The antibody Fv examined here covered a mixed surface on a gamma-glutamylcyclotransferase from a Chloroflexia bacterium. Helices, strands and loops all contributed to the site, which combined exposed aromatic and aliphatic side chains with several arginines and a glutamate.

Target sequence: MTDDSNTYGFLFGADMEPGKIRRNPLTSESRFVSIGSISPTSVTEVGLLLPEVDEIWGLVVTLPRADSTLNYPRTSVTLRSGTVVQAALLTDTASFGTVEDIVAEAYYWELPRAWREALEGKADT

Starting design: VH: EVQLVESGGGLVQPGGSLRLSCAASEFTIDDYHMSWVRQAPGKGLEWVSVIKDDDSIYYADSVKGRFTISRDSSKNTLYLQMNSLRAEDTAVYYCARGDAGIPFFYWGQGTLVTVSS VL: DIQMTQPPSPLFASVGDRVTITCRASQSIKYNLAWYQQKPGKAPKLLIYKAFMLLSGVPSRFSGSGSETEFTLTISSLQPDDFATYYCQQLKSNPRTFGQGTKVEIK

Modelled complex:
């Protein structure tokens, strides 16, 4: 019925805000796994916004209700450890926010320094 | 697997000095926030110091001016230089790896520092 | 600096009990709180991040709640492995202060 990709979720941008995580029924009972990265080609709209990045950093969680992710696209996520997992991409174009939102959450969650610096470089241009 | 191994603890007289080491394996120490946390015998945990991935450094007020955190990239080792030691510095000292967005997830086993006459 | 206050130790409980441990911050820390479990002779183990998010692998009987200044760790049905000392830690600012700990002991 379900596979392992339905038990992981990936969140980035404005969807990483703790209050938003807590209020969303999809993520409110999620468990923290790690931070991780995806290819920019997995989220075309972010790739257009940040075209010169090699990877997009966000949160990796496990979801207790695997069936709640059946309608979400899947993507490969590289955990901070280097391990690759398949995850439901829980953030879409309407919910990832502005460049400013992406920057704010990157600092709040203390995502990798190279990522934070890449984001600041884009915001300057 | 990630490992943190502290060393350099021991018995020292008040006013003395010690240098603690924390050898890290399976990750590059420069890429992470690295911290020292201590626990006096029978007491709670006390945050001591952090060196962040951008090299910024912070200390608890109780140790500021006496302790110096540093790391050596070539040895993948975190250090805590402790000078002007006092009886209240007696504790087990843990090093811990923080991560951007992850609190102290990996801890060493600790090294005991005893400051006594 | 931000002070973290936990109730006096020890807290006596029996296997099967619902146990609630509180933690109060001297100023708002929003969701910036972690909970740790520590057993004698061992380093602390992280249980909960951002006040409510369990780490993967932590038993579901543990839960965290609260925000701003008032936080709770709840063990819904205490198991023998849960007799330990529990610390909260604020993560808003340096120094990242700990509460004094709450020891859960067998009744």
């Amino acid at each position: 019925m379900t596979d392992d990709s339905n038990t992981y979720g990936f969140l980035f941008g404005a969807d990483m805000e703790p209050g938003k995580i807590r209020r969303n029924p999809l993520t409110s009972e999620s468990r923290f796994v790690s931070i991780g990265s995806i290819s920019p080609t997995s989220v075309t709209e972010v790739g257009l916004l940040l075209p010169e990045v090699d990877e997009i950093w966000g949160l990796v969680v496990t979801l207790p209700r695997a069936d709640s992710t059946l309608n979400y696209p899947r993507t490969s996520v590289t955990l901070r450890s280097g391990t690759v997992v398949q995850a439901a991409l829980l953030t879409d174009t309407a919910s990832f926010g502005t460049v400013e939102d992406i920057v704010a959450e990157a600092y709040y969650w203390e995502l990798p320094r190279a990522w934070r610096e890449a984001l600041e470089g884009k915001a300057d241009t | 697997e990630v490992q943190l191994v502290e060393s350099g603890g021991g018995l020292v007289q008040p006013g003395g000095s010690l240098r603690l080491s924390c050898a890290a394996s399976e990750f590059t120490i420069d890429d992470y926030h690295m911290s020292w946390v201590r626990q006096a015998p029978g007491k709670g945990l006390e945050w001591v110091s952090v060196i962040k991935d951008d090299d910024s450094i912070y200390y608890a007020d109780s140790v500021k001016g006496r302790f110096t955190i540093s790391r050596d990239s070539s040895k993948n080792t975190l250090y805590l230089q402790m000078n002007s030691l006092r009886a209240e510095d007696t504790a087990v000292y843990y090093c811990a790896r923080g991560d951007a967005g992850i609190p102290f997830f990996y801890w060493g086993q600790g090294t005991l520092v005893t400051v006594s006459s | 600096d931000i002070q973290m206050t936990q109730p006096p130790s020890p807290l006596f409980a029996s296997v099967g009990d619902r146990v609630t441990i509180t933690c109060r911050a001297s100023q708002s820390i929003k969701y910036n709180l972690a909970w740790y479990q520590q057993k004698p002779g061992k380093a602390p183990k992280l249980l909960i991040y951002k006040a409510f998010m369990l780490l993967s692998g932590v038993p579901s009987r543990f839960s965290g709640s609260g925000s701003e200044t008032e936080f709770t760790l709840t063990i819904s049905s205490l198991q023998p492995d849960d007799f330990a000392t529990y610390y909260c830690q604020q993560l808003k600012s340096n120094p990242r202060t700990f509460g004094q700990g709450t020891k859960v002991e067998i009744k």

The heavy and light chains are denoted HC and LC, and residues are numbered sequentially along each chain, without a standard antibody scheme. All structures and outcomes were computed, and no affinity was measured. Each mutant was built on, and compared with, the best design at that point, called the template.

## Mutant 1: HC G101→W

HC G101, in CDR-H3, formed backbone-to-backbone hydrogen bonds with target W109 and E110. Replacing it with tryptophan gave a far lower predicted affinity, and the starting design remained the template. The tryptophan could not be placed with confidence, so its contacts were unknown. Glycine lets a loop lie close against another chain, and a bulky indole probably did not fit where the two backbones met.

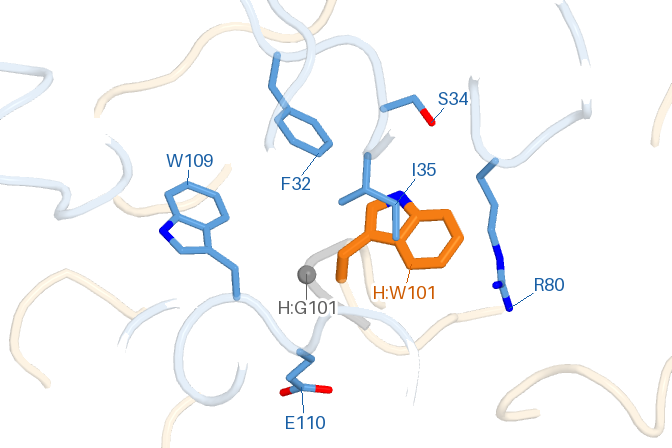
HC G101→W is shown with target F32, R80, W109 and E110, with the old side chain in gray, the new one in orange and target residues in blue. In every panel, a dashed line is a polar contact in that particular model; some don't hold up in repeat predictions, and the text doesn't count them.

## Mutant 2: HC A100→D

The neighboring residue, HC A100, rested against target E110. With aspartate in its place, predicted affinity fell steeply, and the mutation was discarded. The aspartate made only marginal contact with target E110. Bringing one carboxylate close to another was the likely problem, since the two would repel and both are costly to remove from water.

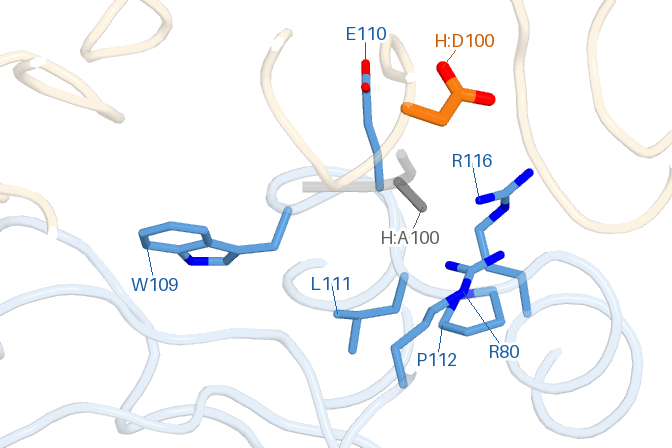
HC A100→D is shown with target R80, W109, E110 and R116.

## Mutant 3: HC Y32→F/LC L55→V

HC Y32, in CDR-H1, lay against target R80, while LC L55, in CDR-L2, had a backbone hydrogen bond to target R31. The double mutant was about level with the template in predicted affinity and was not adopted. The phenylalanine preserved the packing on target R80, suggesting that the ring mattered more than the hydroxyl in this setting. The valine only grazed target R31 and F32, and LC Y49 lost its contact with target F32, apparently at little net cost.

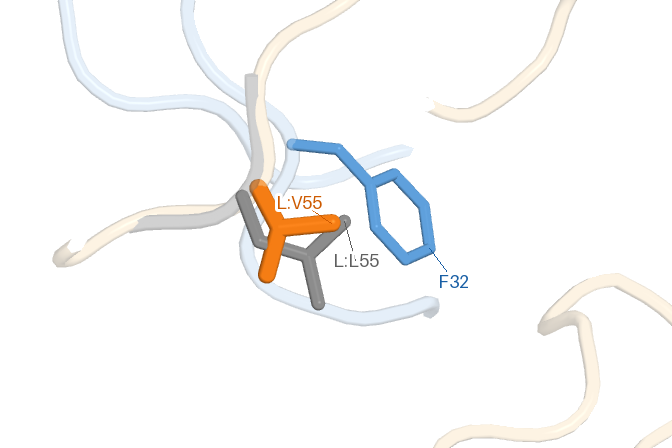
LC L55→V is shown beside target F32.

## Mutant 4: HC I102→G

HC I102, in CDR-H3, packed against target F32, and the change to glycine removed its side chain entirely. Predicted affinity was higher, and this mutant became the template. The glycine had no persistent contact with the target, so its own interactions did not explain the gain. Removing a branched side chain may have relieved crowding or allowed the loop a more favorable conformation. In the new template, HC A100 lay against target F32, and HC G101 kept its backbone bond to target W109.

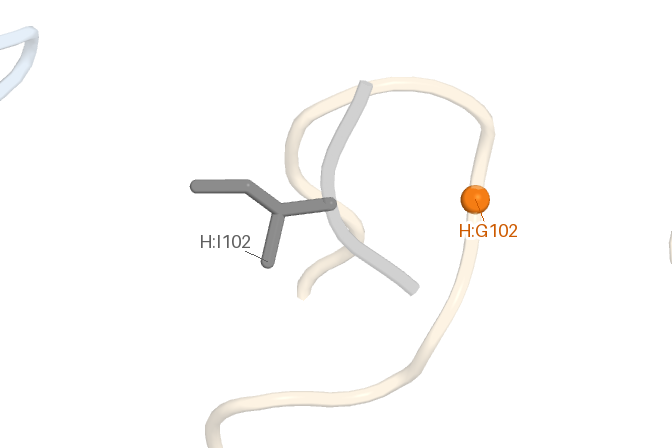
HC I102→G is shown with the old binder laid onto the new pose and no target residue near enough to draw.

## Mutant 5: HC G101→F/LC Y31→Q

This mutant altered HC G101, bonded through its backbone to target W109, and LC Y31, which sat on target P18 and G19. The result was a large drop in predicted affinity, and the template was retained. The phenylalanine packed against target E110, L111 and P112 without the bond to W109, while the glutamine barely reached target P18, R22 and Y108. Also lost were the salt bridge from HC D53 to target R116 and the packing of HC A100 on target F32 and LC N32 on target Y108. The two effects could not be separated, although the result agreed with mutant 1 in suggesting that HC position 101 had no room for a ring.

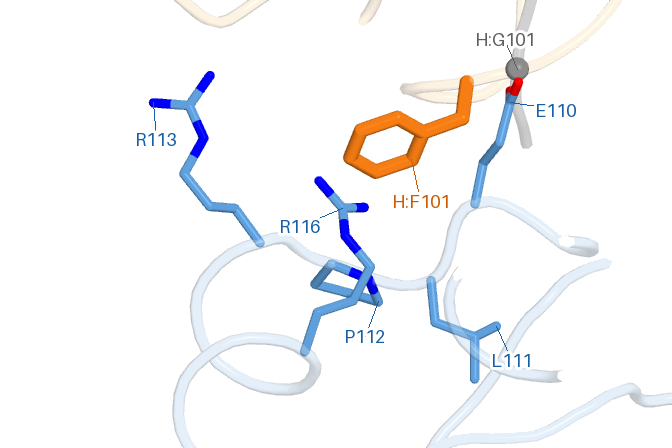
HC G101→F is shown near target E110, L111 and P112, with the old binder laid onto the new pose.

## Mutant 6: LC Y31→F/LC N32→I

These adjacent CDR-L1 residues touched different helices, LC Y31 at target P18 and G19, and LC N32 at target Y108. Predicted affinity was much lower for the pair of mutations, and neither was kept. The phenylalanine held on to target P18 but not G19, and the isoleucine still packed against target Y108. Such modest contact changes did not account for the size of the loss. Both mutations removed polar groups, which may have mattered beside the hydroxyl of target Y108, but neither was tested alone.

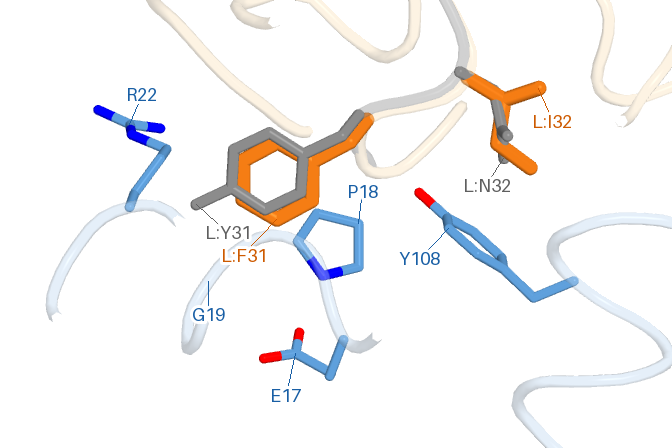
LC Y31→F/LC N32→I is shown with target P18, G19, R22 and Y108.

## Mutant 7: HC Y32→H/LC Y31→D

Two tyrosines were replaced, HC Y32 from its place against target R80 and LC Y31 from target P18 and G19. The template stayed in place, as predicted affinity was far lower. The histidine still packed on target R80, whereas the aspartate only brushed target P18 and Y108. HC D53 lost its salt bridge to target R116, and LC L55 its backbone bond to target R31. A short, charged side chain would be a poor cover for a proline and glycine surface, although the histidine could have shared responsibility.

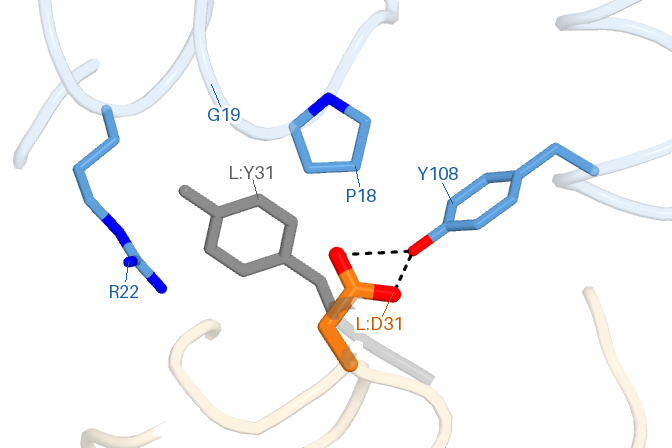
LC Y31→D is shown with target P18, G19, R22 and Y108.

## Mutant 8: LC N32→D

In the template, LC N32 packed against target Y108, but the hydrogen bond between them in the starting design was absent. Exchanging the amide for a carboxylate raised predicted affinity, and LC D32 was carried forward. The aspartate both packed on target Y108 and formed a hydrogen bond with it. LC K50 also gained a hydrogen bond to that tyrosine, and LC Y31 reached target R22, while HC D54 lost contact with target R113. A carboxylate is a strong acceptor for a phenolic hydroxyl, which plausibly explained the gain. The isoleucine of mutant 6 could have offered no such interaction.

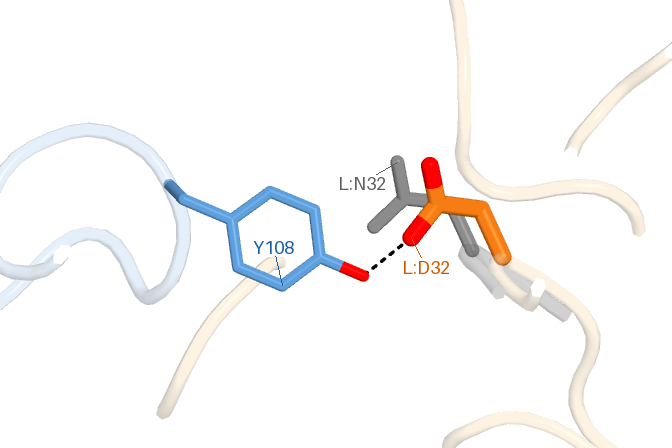
LC N32→D is shown beside target Y108.

## Mutant 9: LC F52→L

LC F52, in CDR-L2, covered target P18, I21 and R22 along one helix. Leucine at this position lowered predicted affinity and was not retained. It still packed on target P18 and R22 and added a backbone hydrogen bond to R22, but it no longer reached I21. Nearby, LC Y31 and K50 gained hydrogen bonds to target Y108, and LC K50 touched target P18. However, the contacts of LC Y31 with target R22, HC A100 with target F32 and HC D53 with target R113 disappeared. The broad aromatic ring probably filled this patch in a way that extra hydrogen bonds could not replace.

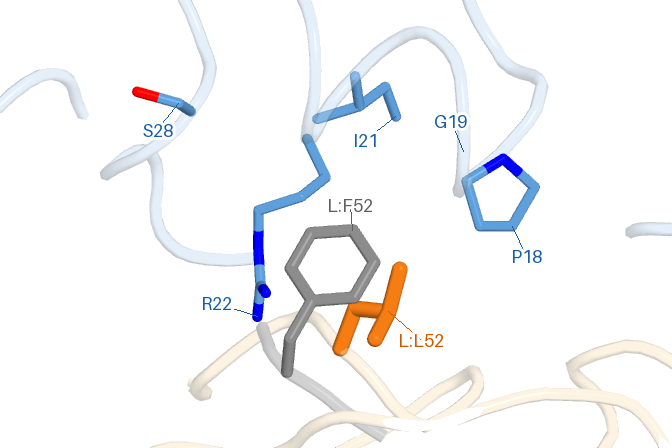
LC F52→L is shown with target P18, I21 and R22.

## Mutant 10: LC F52→L/LC R96→S

The same replacement of LC F52, on target P18, I21 and R22, was combined with a mutation of LC R96, the CDR-L3 residue that formed a salt bridge with target E110. Relative to the template, predicted affinity was lower, and both mutations were dropped. The leucine again missed target I21, the serine made no lasting target contact, and hydrogen bonds around target R22 and Y108 were rearranged. Because the leucine was unfavorable by itself, the cost of losing the salt bridge remained uncertain.

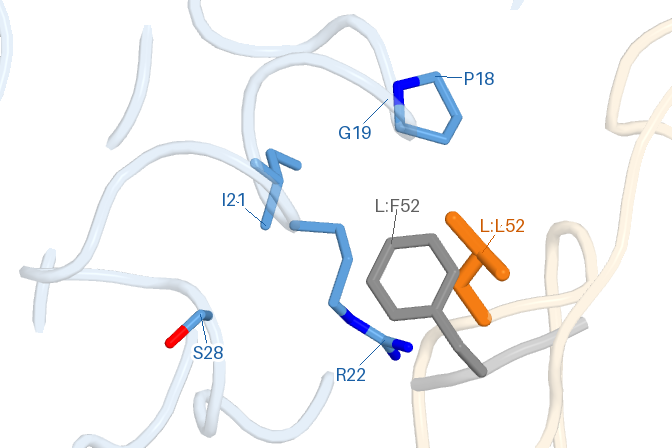
LC F52→L, as modelled in the double mutant, is shown with target P18, I21 and R22.

## Mutant 11: HC I29→S/HC D99→E

HC I29, in CDR-H1, had no regular contact with the target, whereas HC D99, in CDR-H3, formed a salt bridge with target R80. Predicted affinity hardly moved, and the template was unchanged. The serine likewise stayed clear of the target, and the longer glutamate only just touched target R80. The salt bridge therefore seemed to contribute little, as is common for ion pairs that compete with water.

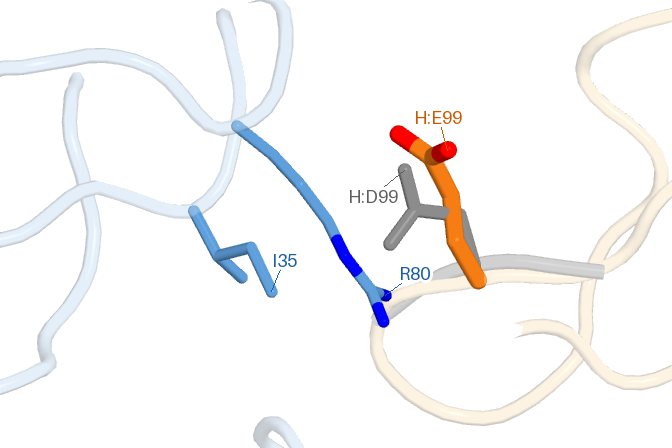
HC D99→E is shown with target I35 and R80.

## Mutant 12: HC D31→Q/HC D99→E

Both original aspartates engaged target R80, HC D31 through a backbone hydrogen bond and HC D99 through its salt bridge. No appreciable difference in predicted affinity emerged, so the mutant was set aside. The glutamine kept the backbone bond, as might be expected of an interaction that need not depend on the side chain. The glutamate formed a hydrogen bond to target S34 and a backbone hydrogen bond to target R80. Together with mutant 11, this suggested that the region accepted several polar arrangements.

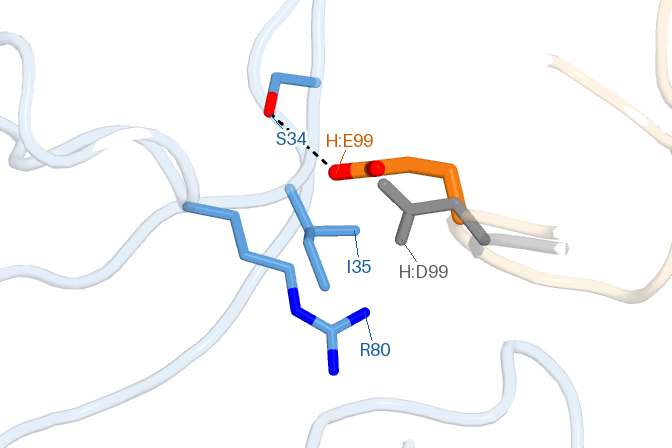
HC D99→E is shown with target S34, I35 and R80.

## Mutant 13: LC L54→M

LC L54, in CDR-L2, packed against target R31 and paired its backbone with that of target F32. Methionine left predicted affinity essentially the same, and leucine was retained. Both interactions survived the exchange. The position appeared to act mainly through its backbone, with either nonpolar side chain able to lie along the arginine.

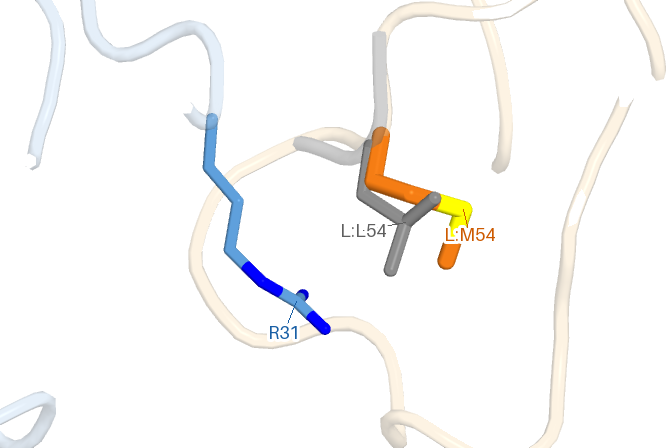
LC L54→M is shown beside target R31.

## Mutant 14: LC Y49→T/LC L55→W

The framework residue LC Y49 packed against target F32 and W109, while LC L55 by this stage only skimmed target R31 and F32. Together the mutations gave a higher predicted affinity, and the mutant became the template. The threonine scarcely touched target F32, but the tryptophan packed against it, and HC F105 lost its contact there. Target E110 gained packing from HC H33 and a backbone hydrogen bond from HC G102. Shortening LC residue 49 may have made room for the indole, so that one aromatic partner of target F32 replaced others. Neither mutation could be credited separately.

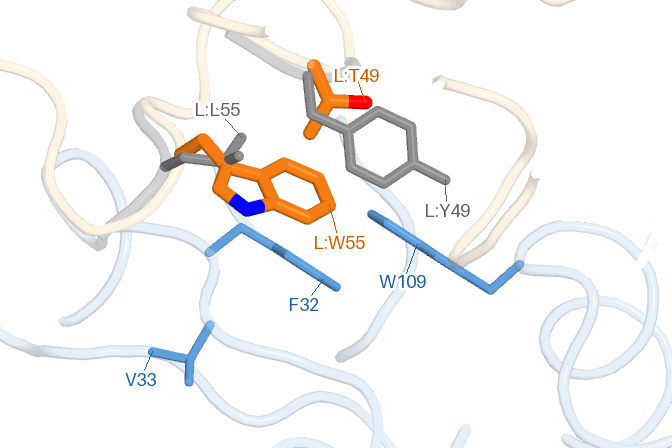
LC Y49→T/LC L55→W is shown with target F32, V33 and W109.

## The final design and the preferences of the target

Mutant 14 was the best design overall, carrying HC I102→G/LC N32→D/LC Y49→T/LC L55→W. Its predicted affinity was far higher than that of the starting design, and its interface was modelled with confidence.

Final design: VH: EVQLVESGGGLVQPGGSLRLSCAASEFTIDDYHMSWVRQAPGKGLEWVSVIKDDDSIYYADSVKGRFTISRDSSKNTLYLQMNSLRAEDTAVYYCARGDAGGPFFYWGQGTLVTVSS VL: DIQMTQPPSPLFASVGDRVTITCRASQSIKYDLAWYQQKPGKAPKLLITKAFMLWSGVPSRFSGSGSETEFTLTISSLQPDDFATYYCQQLKSNPRTFGQGTKVEIK

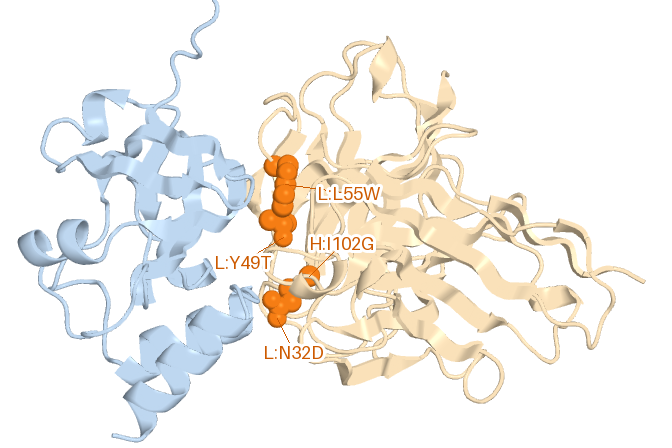
The whole final complex is shown with the target in pale blue, the binder in pale orange and the side chains that differ from the start as orange spheres.

Around target W109 and E110, the predictions favored a compact CDR-H3 that bound through its backbone, with alanine at HC 100 and glycines at HC 101 and 102. At target Y108, they favored a carboxylate at LC 32, supported by LC K50. The helix bearing target P18, G19, I21 and R22 was best covered by aromatic rings, namely phenylalanine at LC 52 and probably tyrosine at LC 31, although the latter was never changed alone. On target F32, tryptophan at LC 55 was favored in combination with threonine at LC 49, alongside backbone pairing from LC 54 and 56.

The residues facing target R80 were more tolerant, as was the side chain at LC 54. Salt bridges from HC D53 to target R116 and from LC R96 to target E110 were present in the final model, but their individual value was not established. The predictions argued most clearly against a bulky side chain at HC 101, an acid at HC 100 beside target E110, and trading the ring at LC 52 for a smaller aliphatic group.